Mutating an antibody Fv against a C_GCAxxG_C_C family protein

The target is a C_GCAxxG_C_C family protein from Bacillota: MNALCPDLGTRAYFYETEWIKMSIQEEAVRLHSDGCNCAQCVLCACSKYTGLEKEISLAIACGFGGGVRCGEICGAISGAVMAIGAAAKQNMNGGGMANVASLTKKTTGAFREKFASVRCLDLKRAGVPCDELIAFGAETAEKLIKEERGE

The starting Fv, with heavy (HC) and light (LC) chains each numbered sequentially: VH: QVQLQQSGAELAKPGASVNLSCKASGYTSTMEFIHWVKQRPGQGLEWIGYINMHNGGTSYNQQFKDKATLTADKSSSTAYMQLSRLTYEDSSVYYCAREASTDYNYHDALDVWGTGTTVTVSS VL: DVLMTQIPLSLPVSLGDQASISCRSSQNLDNPDTFITLEWYLQKPGQSPKLLIYKISNRFSGVPDRFSGSGSGTDFTLKISRVEAEDLGVYYCFQLADRLGTFGSGTKLEIK

Predicted structure:
């Protein structure tokens, strides 16, 4: 819980989770403006579901930017899938692999439905903004994690 | 087998506009780009630009940005190029070419080409 | 914008010779901040161009194994190990960086 302060510019920030509640999409996009790649943005934005330390999330997601550095699977998808996997392990007693595979297919399916491709190269060439992909990846991960948990 | 069918030869006067079409037939993929390429007689290939067949997004060579306008009709799998304010230097063969990805064999290259449309600008 | 310099402009050969065509880009294609594809096309007289090589070194379906592509950074090469009559025509390299494409100027492979 942050200390209570009046809002006096940049130092008056208090109760971020109580005064101004950023959506997971907004948090993911903010991380992009801070220099995180698409996969890092989505995975780190999902920290309340994954329980991963930010340093670990940044490290494991780093290589997935730029479509695994070769224009392949979109980094926002990779980040979402990593977040789902980490969150599902935390909630599952003895049975998680089948559910994660199903949730992964739902993730890639959602991207295909909305953007017509899952490939970073295709999406970049089609002119899809990175922040749109990041926001959708974070939103999709949160939705699927909540559904898995019955929330 | 995918084929690109281009519209027939065009004869136009200086200052006019022409519309060229490029229809994809056969198997289509989930993500397709149609590129347009100019070739003057005896000269090399000049890339004009592309259009994404799913969302209509375009990208142009800066030299052609005020010359060419790319549009698409995804219901008919047809891409169009309008050439405006024609000059004698626009007399050329214009090719369309496909770039597409599939789950199996995405080359990220211009793997299918039309046979070209000849545009002749004369008075 | 990426410029593609292609050399030589004309390459006279005898049938059976090895041929080597160079393409040099103004921008490093190994740059992790960009996704640049490098391709080779052949245009035979009176025909549309045809894809030979994609992603620097991969032969397109039906392209004979006497064609090989190589290179990295700014320098790329197409080699033909034994030139046949059907290989004659104009060769173009092509790259697509940041949604902008550029053809090389072309190399005419012709009989001495």
């Amino acid at each position: 819980m942050n200390a209570l302060c009046p809002d006096l510019g940049t130092r008056a920030y208090f109760y971020e989770t109580e005064w101004i509640k950023m959506s997971i999409q907004e948090e993911a996009v903010r991380l992009h403006s801070d220099g995180c790649n698409c996969a890092q943005c989505v995975l780190c934005a999902c920290s309340k579901y994954t329980g991963l330390e930010k340093e670990i999330s940044l490290a494991i997601a780093c290589g997935f930017g730029g479509g695994v550095r070769c224009g392949e699977i979109c980094g926002a998808i990779s980040g979402a899938v990593m977040a789902i996997g980490a969150a599902a392990k935390q909630n599952m007693n003895g049975g998680g692999m089948a559910n994660v595979a199903s949730l992964t297919k739902k993730t890639t399916g959602a991207f295909r439905e909305k953007f017509a491709s899952v490939r970073c190269l295709d999406l970049k060439r089609a002119g899809v903004p990175c922040d749109e992909l990041i926001a959708f990846g974070a939103e999709t991960a949160e939705k699927l994690i909540k559904e898995e948990r019955g929330e | 087998q995918v084929q690109l069918q281009q519209s027939g030869a065009e004869l136009a006067k200086p200052g006019a506009s022409v519309n060229l079409s490029c229809k994809a037939s056969g198997y289509t993929s989930t993500m397709e780009f149609i590129h347009w390429v100019k070739q003057r007689p005896g000269q090399g290939l000049e890339w004009i630009g592309y259009i994404n067949m799913h969302n209509g997004g375009t990208s142009y060579n800066q030299q052609f940005k005020d010359k060419a306008t790319l549009t698409a009709d995804k219901s008919s799998s047809t891409a169009y190029m309008q050439l405006s304010r024609l000059t004698y230097e626009d007399s050329s063969v214009y090719y369309c070419a496909r770039e597409a990805s599939t789950d199996y064999n995405y080359h990220d290259a211009l793997d299918v080409w039309g046979t070209g449309t000849t545009v002749t600008v004369s008075s | 914008d990426v410029l593609m310099t292609q050399i030589p402009l004309s390459l006279p050969v005898s049938l059976g010779d090895q041929a080597s065509i160079s393409c040099r880009s103004s921008q490093n294609l190994d740059n992790p901040d960009t996704f640049i594809t490098l391709e080779w096309y052949l245009q035979k007289p009176g025909q549309s161009p045809k894809l030979l090589i994609y992603k620097i070194s991969n032969r397109f379906s039906g392209v004979p194994d006497r064609f090989s592509g190589s290179g990295s950074g700014t320098d790329f090469t197409l080699k033909i190990s034994r030139v046949e009559a059907e290989d004659l025509g104009v060769y173009y390299c092509f790259q697509l960086a940041d949604r902008l494409g550029t053809f090389g100027s072309g190399t005419k492979l012709e009989i001495k």

All structures and changes in binding here are predictions, not measurements.

Problem. HC Thr30 grazes target Ala116, and LC Asp98 forms a salt bridge with target Lys124. Can I order HC Thr30 to Ile with LC Asp98 to Glu without worrying about losing binding?

Solution. Yes, predicted binding holds steady, but without a gain the starting design remains the baseline. Ile30 packs on Ala116, while Glu98 packs on Lys124 and hydrogen-bonds through its backbone to target Arg125. These gains may offset losing the salt bridge and LC Thr37's hydrogen bond to Arg125.

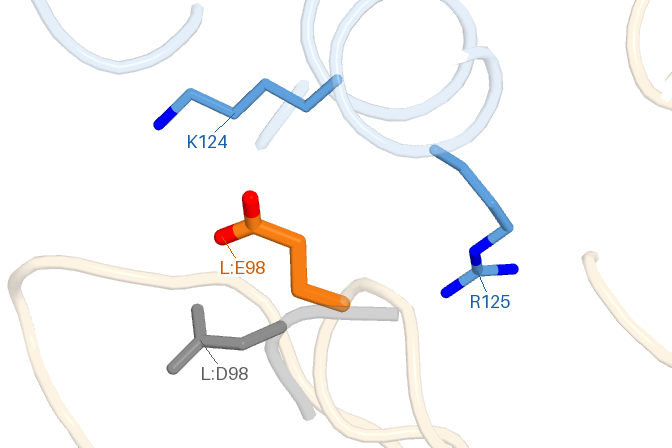
LC Asp98 to Glu near target Lys124 and Arg125, with the old side chain gray, the new orange and the target blue. Throughout, dashed lines are the polar contacts of just the one model drawn; a bond that most other predictions lack is treated as absent in the text.

Problem. HC Phe33 rests on the target helix at Asp122, Arg125 and Ala126, and HC Ser101 hydrogen-bonds to Asp122. Does Phe33 to Trp with Ser101 to Glu reduce binding?

Solution. Yes, it reduces predicted binding, so the baseline stays. Trp33 adds a hydrogen bond to Arg125's backbone, but HC Tyr50 stops packing on that residue. Glu101 puts negative charge beside Asp122, a plausible penalty.

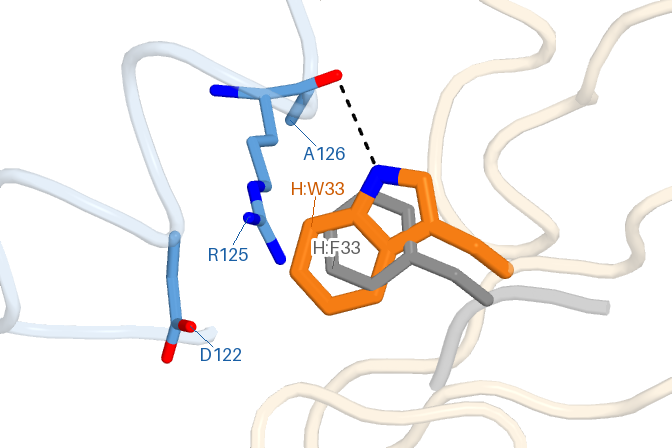
HC Phe33 to Trp near target Asp122, Arg125 and Ala126.

Problem. HC Tyr50 packs on target Arg125 and hydrogen-bonds to its backbone. LC Phe35 covers target Gly66, Cys70, Gly71, Leu121 and Lys124. Is binding diminished in the candidate with Tyr50 to Ile and Phe35 to Arg?

Solution. Yes, predicted binding is greatly diminished, and the candidate is dropped. No reliable complex emerges. Isoleucine lacks tyrosine's hydroxyl, and arginine probably suits the largely nonpolar patch poorly.

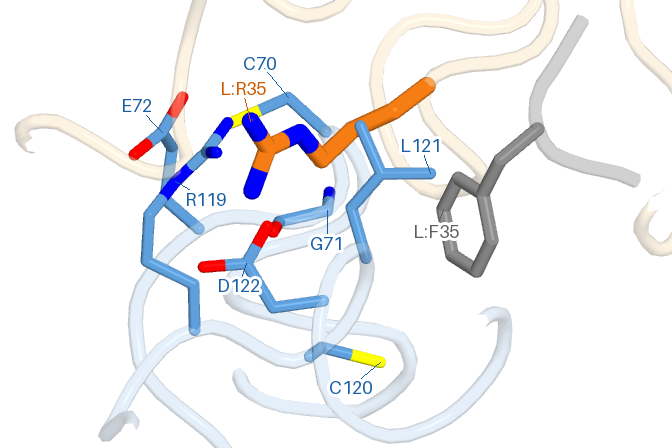
Overlay of LC Phe35 to Arg near target Cys70, Gly71 and Leu121.

Problem. HC Phe33 and Tyr50 both lie against target Arg125. Does Phe33 to Tyr with Tyr50 to Gln make the association less stable?

Solution. Yes, far less stable in the prediction, with no convincing pose, so neither is kept. Both candidates lacking Tyr50 fare badly, suggesting its ring matters, though neither isolates it.

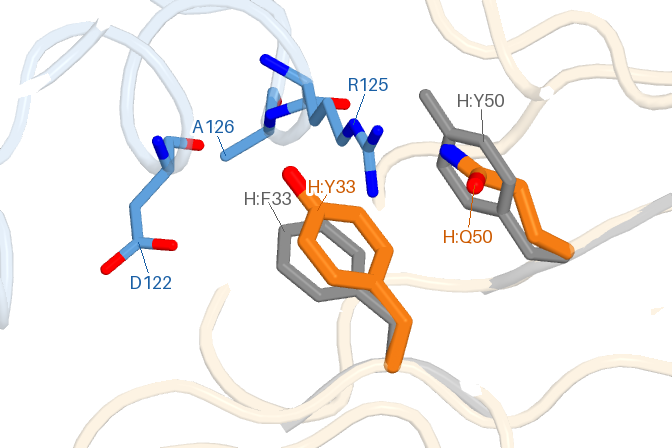
Overlay of HC Phe33 to Tyr and Tyr50 to Gln near target Asp122, Arg125 and Ala126.

Problem. HC Glu99 forms a salt bridge with target Arg125, while LC Arg99 packs on it and hydrogen-bonds to its backbone. Does the candidate with HC Glu99 to Gln and LC Arg99 to Ser bind less well than the baseline?

Solution. No, it is predicted to bind about as well, leaving the baseline unchanged. Both new residues only brush Arg125. The contacts do not explain this tolerance.

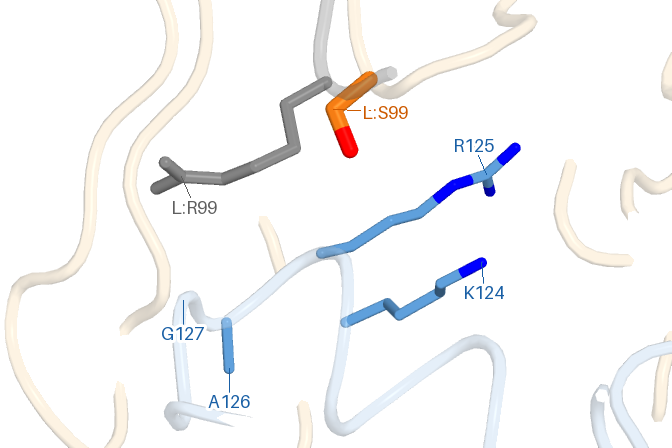
LC Arg99 to Ser near target Lys124 and Arg125.

Problem. HC Ser101 hydrogen-bonds to target Asp122, and LC Arg99 to target Arg125's backbone. Should Ser101 to Ile with Arg99 to Thr go into the affinity-maturation round?

Solution. No; the pair is predicted to undermine binding severely, and its placement is uncertain. Since serine is tolerated at LC 99, suspicion falls on the bulky, nonpolar Ile101, though threonine may contribute.

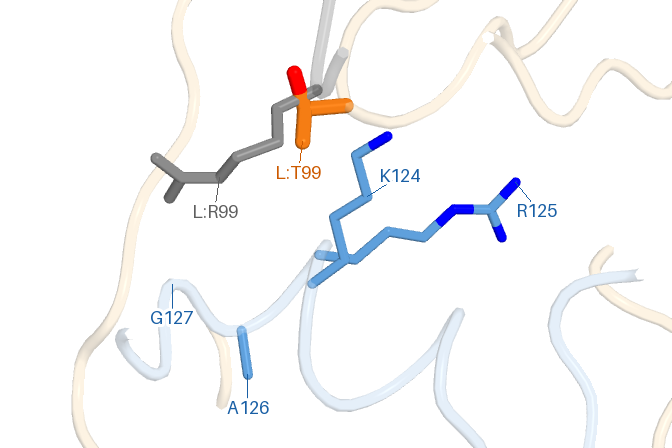
LC Arg99 to Thr near target Lys124 and Arg125.

Problem. HC Gly57 lies just within reach of target Ala126, and LC Leu96 packs on target Arg125. Can I order Gly57 to Arg with Leu96 to Trp without worrying about losing binding?

Solution. No, predicted binding drops sharply, and the baseline stays. There is no dependable pose, but both mutations add bulk and may crowd the helix.

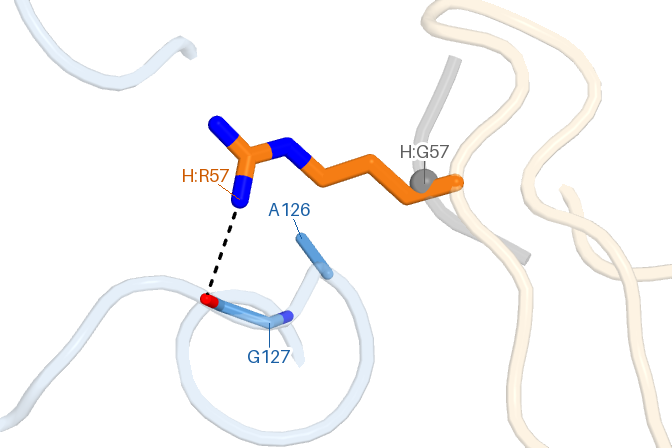
HC Gly57 to Arg near target Ala126 and Gly127.

Problem. HC His54 packs on target loop residue Ala116, and LC Asp98 pairs with target Lys124. Does His54 to Pro with Asp98 to Thr reduce binding?

Solution. No, it increases predicted binding, and this becomes the baseline. Pro54 keeps the Ala116 contact, and Thr98 packs on Lys124. The backbones of LC Ala97 and Thr98 now hydrogen-bond to target Arg125, replacing LC Thr37, and LC Arg99 bonds to Lys124's backbone. This network may outweigh the lost salt bridge, or proline may stiffen its loop helpfully.

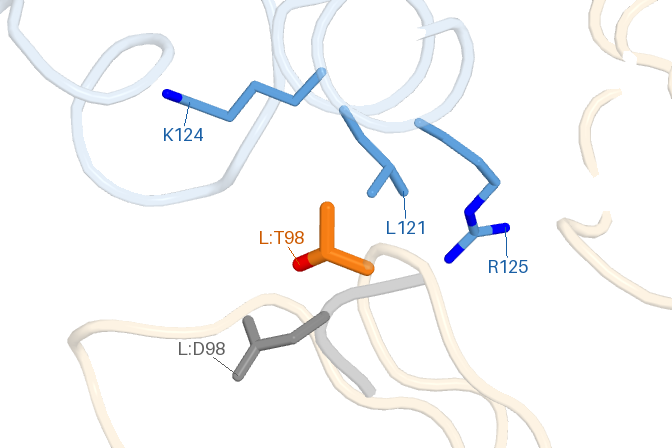
Overlay of LC Asp98 to Thr near target Leu121, Lys124 and Arg125.

Problem. HC Thr30 skims target Ala116. HC Asp108 forms a salt bridge with target Arg119, touches Leu121 and sits near Asp122. Is binding diminished with Thr30 to Tyr and Asp108 to Phe?

Solution. Yes, greatly in the prediction, which yields no trustworthy complex; both are discarded. Phenylalanine cannot form the salt bridge, and either ring could be too large.

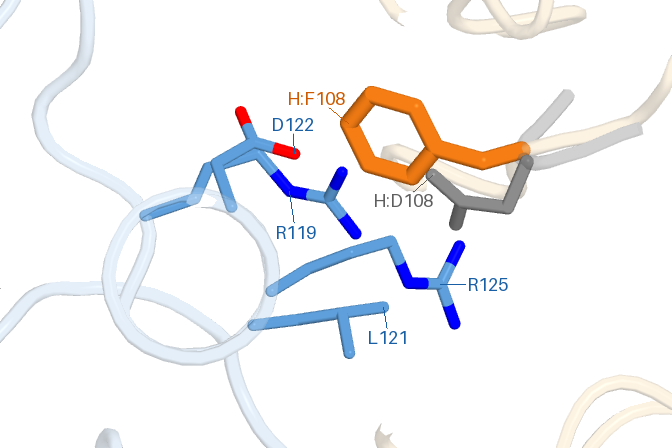
Overlay of HC Asp108 to Phe near target Arg119, Leu121 and Asp122.

Problem. HC Met53 and Asp103 make no lasting target contact. Does Met53 to Leu with Asp103 to Glu make the association less stable?

Solution. No, the modelled association becomes more stable, and both join the baseline. Neither new residue steadily touches the target, so contacts do not explain the gain.

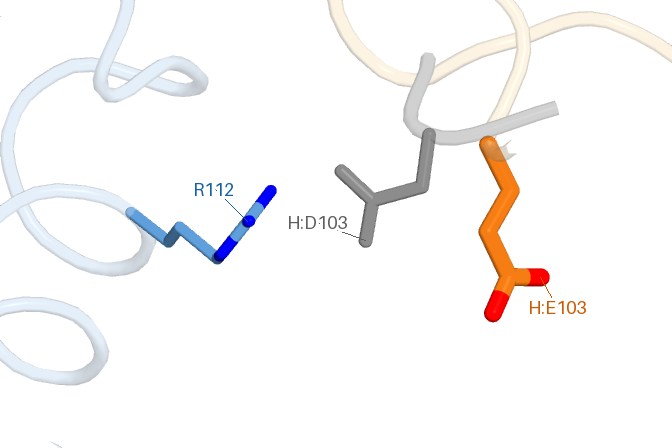
HC Asp103 to Glu, shown with target Arg112.

Problem. HC Asn52 packs on target Ala126, and LC Leu96 on target Arg125. Does the candidate with Asn52 to Ala and Leu96 to Arg bind less well than the baseline?

Solution. No, it is predicted to bind better and becomes the baseline. Ala52 keeps its contact, and HC Met31 now reaches Ala126 too, perhaps favored by a smaller, nonpolar neighbor. Arg96 packs on Arg125 despite their like charges; arginines can stack, but neither mutation can be credited alone.

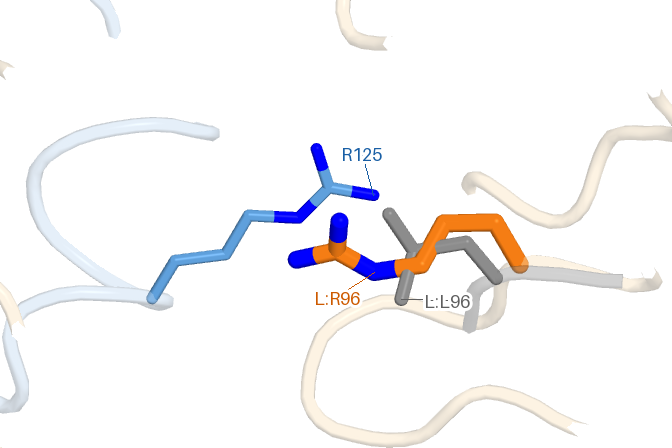
LC Leu96 to Arg near target Arg125.

Problem. HC Phe33 contacts target Asp122, Arg125 and Ala126, and HC Pro54 contacts target Ala116. Should Phe33 to Trp with Pro54 to Arg go into the affinity-maturation round?

Solution. No; it is predicted to weaken binding greatly. Arg54 still touches Ala116, but HC Thr30 loses a hydrogen bond to that residue's backbone, and neither Trp33 nor HC Met31 packs on Ala126. The larger residues may disturb a snug fit.

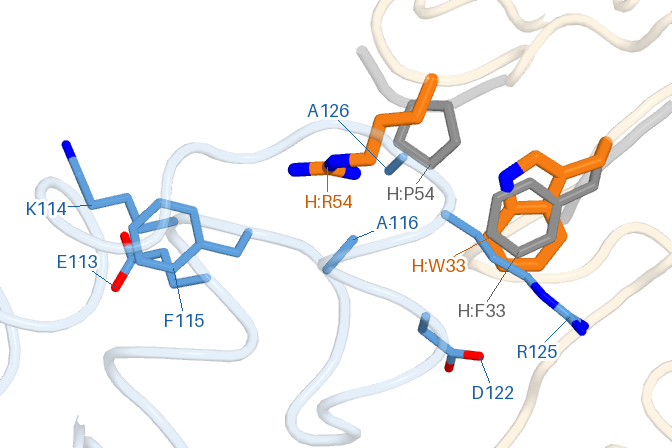
HC Phe33 to Trp and Pro54 to Arg near target Ala116, Asp122, Arg125 and Ala126.

Problem. HC Phe33 lies on the target helix, and HC Tyr106 packs on target Arg119. Can I order Phe33 to Tyr with Tyr106 to Lys without worrying about losing binding?

Solution. No, predicted binding drops, so the baseline stays. Tyr33 hydrogen-bonds to target Asp122's backbone, HC Ser101 bonds to Arg119, and Lys106 forms a salt bridge with target Glu72. Lost ring packing and lysine's positive charge beside Arg119 may outweigh these gains.

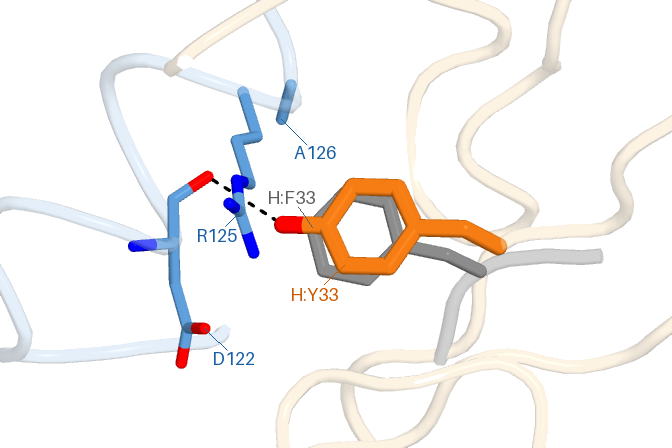
HC Phe33 to Tyr near target Asp122, Arg125 and Ala126.

Problem. HC Asn55 hydrogen-bonds to target Ala126's backbone, while LC Asp33 has no persistent target contact. Does Asn55 to Leu with Asp33 to Asn reduce binding?

Solution. Yes, it reduces predicted binding, and neither is kept. Asn33 makes no steady contact, and Leu55 trades the hydrogen bond for packing on target Phe115. HC Thr30's bond to target Ala116 also goes, as do LC Arg96's packing and Ala97's bond with target Arg125, suggesting a wider shift.

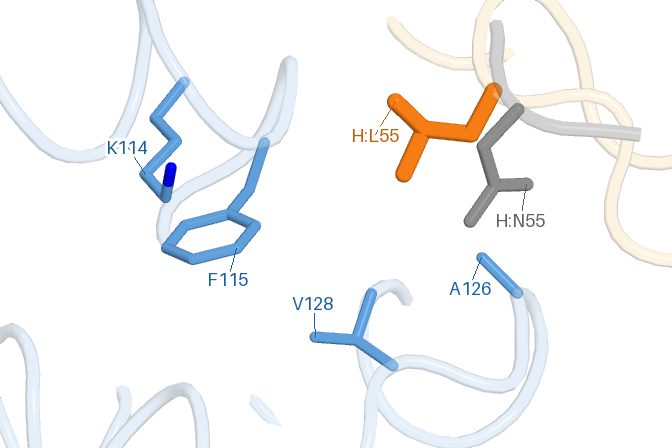
HC Asn55 to Leu near target Phe115, Ala126 and Val128.

Problem. HC Thr30 packs on target Ala116 and hydrogen-bonds to its backbone; HC Glu103 makes no steady contact. Is binding diminished with Thr30 to Ser and Glu103 to Thr?

Solution. No, predicted binding is essentially undiminished, and the baseline stays. Ser30 preserves both interactions, probably because it retains a small side chain with a hydroxyl. Thr103 remains uninvolved.

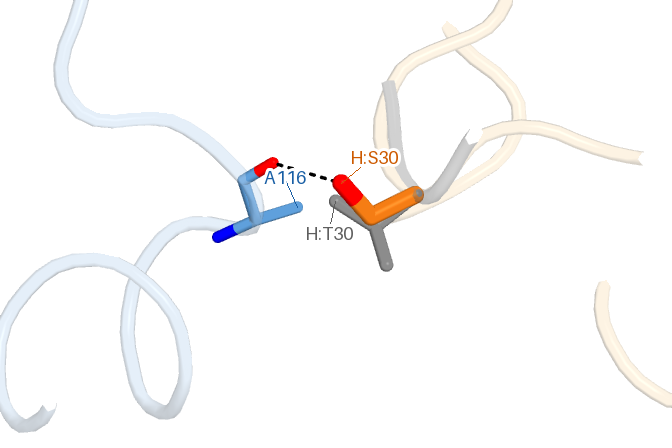
HC Thr30 to Ser near target Ala116.

Problem. HC Asp108 pairs with target Arg119 close to target Asp122, while LC Asp33 lacks steady contacts. Does Asp108 to Glu with Asp33 to Asn make the association less stable?

Solution. Yes, the modelled association becomes less stable, so both are dropped. Glu108 keeps the salt bridge and avoids Asp122, and LC Phe35 gains packing on target Arg69, leaving the loss unexplained by contacts. Asn33 appears in two weaker candidates and may contribute.

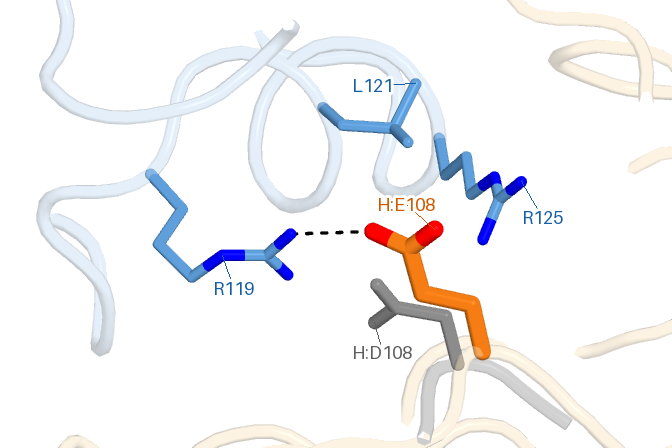
HC Asp108 to Glu near target Arg119, Leu121 and Arg125.

Problem. LC Arg96 packs on target Arg125, and LC Arg99 hydrogen-bonds to the backbone of target Lys124 and Arg125. Does the candidate with Arg96 to Asn and Arg99 to Phe bind less well than the baseline?

Solution. Yes, it is predicted to bind less well and is set aside. Asn96 scarcely reaches Arg125, and Phe99 packs on target Leu121, Lys124 and Arg125. LC Ala97 and Thr98 lose their bonds to Arg125, and LC Phe35 leaves Lys124. The new packing apparently cannot replace that network.

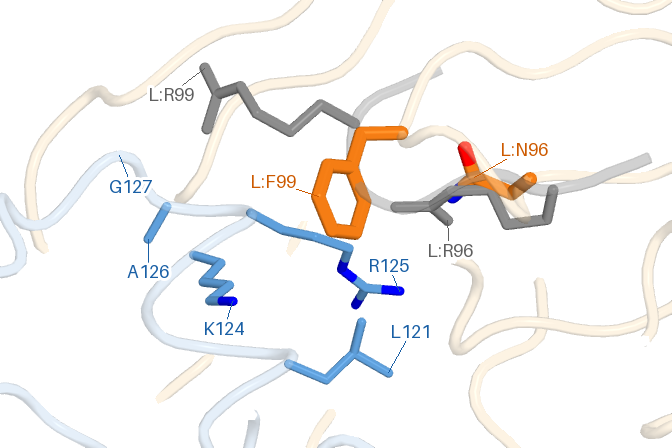
LC Arg96 to Asn and Arg99 to Phe near target Leu121, Lys124 and Arg125.

The best design carries HC Asn52 to Ala, Met53 to Leu, His54 to Pro and Asp103 to Glu, with LC Leu96 to Arg and Asp98 to Thr. It has a confidently modelled interface and is predicted to bind far better than the start: VH: QVQLQQSGAELAKPGASVNLSCKASGYTSTMEFIHWVKQRPGQGLEWIGYIALPNGGTSYNQQFKDKATLTADKSSSTAYMQLSRLTYEDSSVYYCAREASTEYNYHDALDVWGTGTTVTVSS VL: DVLMTQIPLSLPVSLGDQASISCRSSQNLDNPDTFITLEWYLQKPGQSPKLLIYKISNRFSGVPDRFSGSGSGTDFTLKISRVEAEDLGVYYCFQRATRLGTFGSGTKLEIK

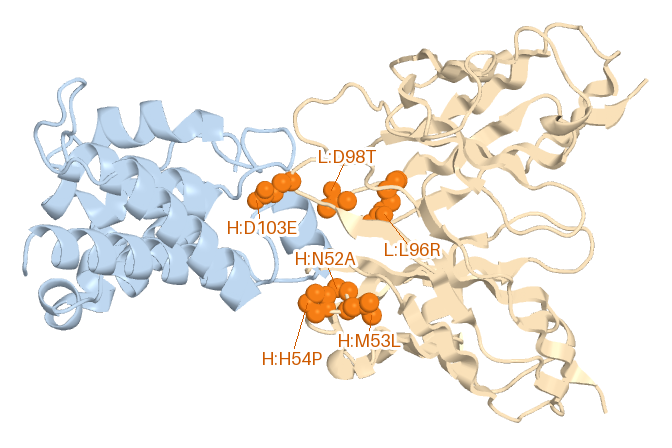
The final complex, with the target pale blue, the binder pale orange and mutated side chains as orange spheres.

The predictions favor surrounding the target helix at Arg125 with aromatic HC Phe33 and Tyr50, long LC Arg96, and hydrogen bonds from LC 97 to 99. LC Phe35 supplies a ring for the neighboring nonpolar patch. Around target Ala116 and Ala126, they favor compact HC residues: Thr or Ser at 30, Ala52, Pro54 and hydrogen-bonding Asn55. Target Arg119 appears suited to HC Asp108's charge and Tyr106's ring, whereas the salt bridges from HC Glu99 and LC Asp98 seem dispensable.

They disfavor enlarging HC Phe33, crowding the helix, putting Glu or Ile at HC 101, replacing the contacting rings and trading backbone hydrogen bonds for nonpolar packing. Every mutation is tested in a pair, so each preference remains an inference.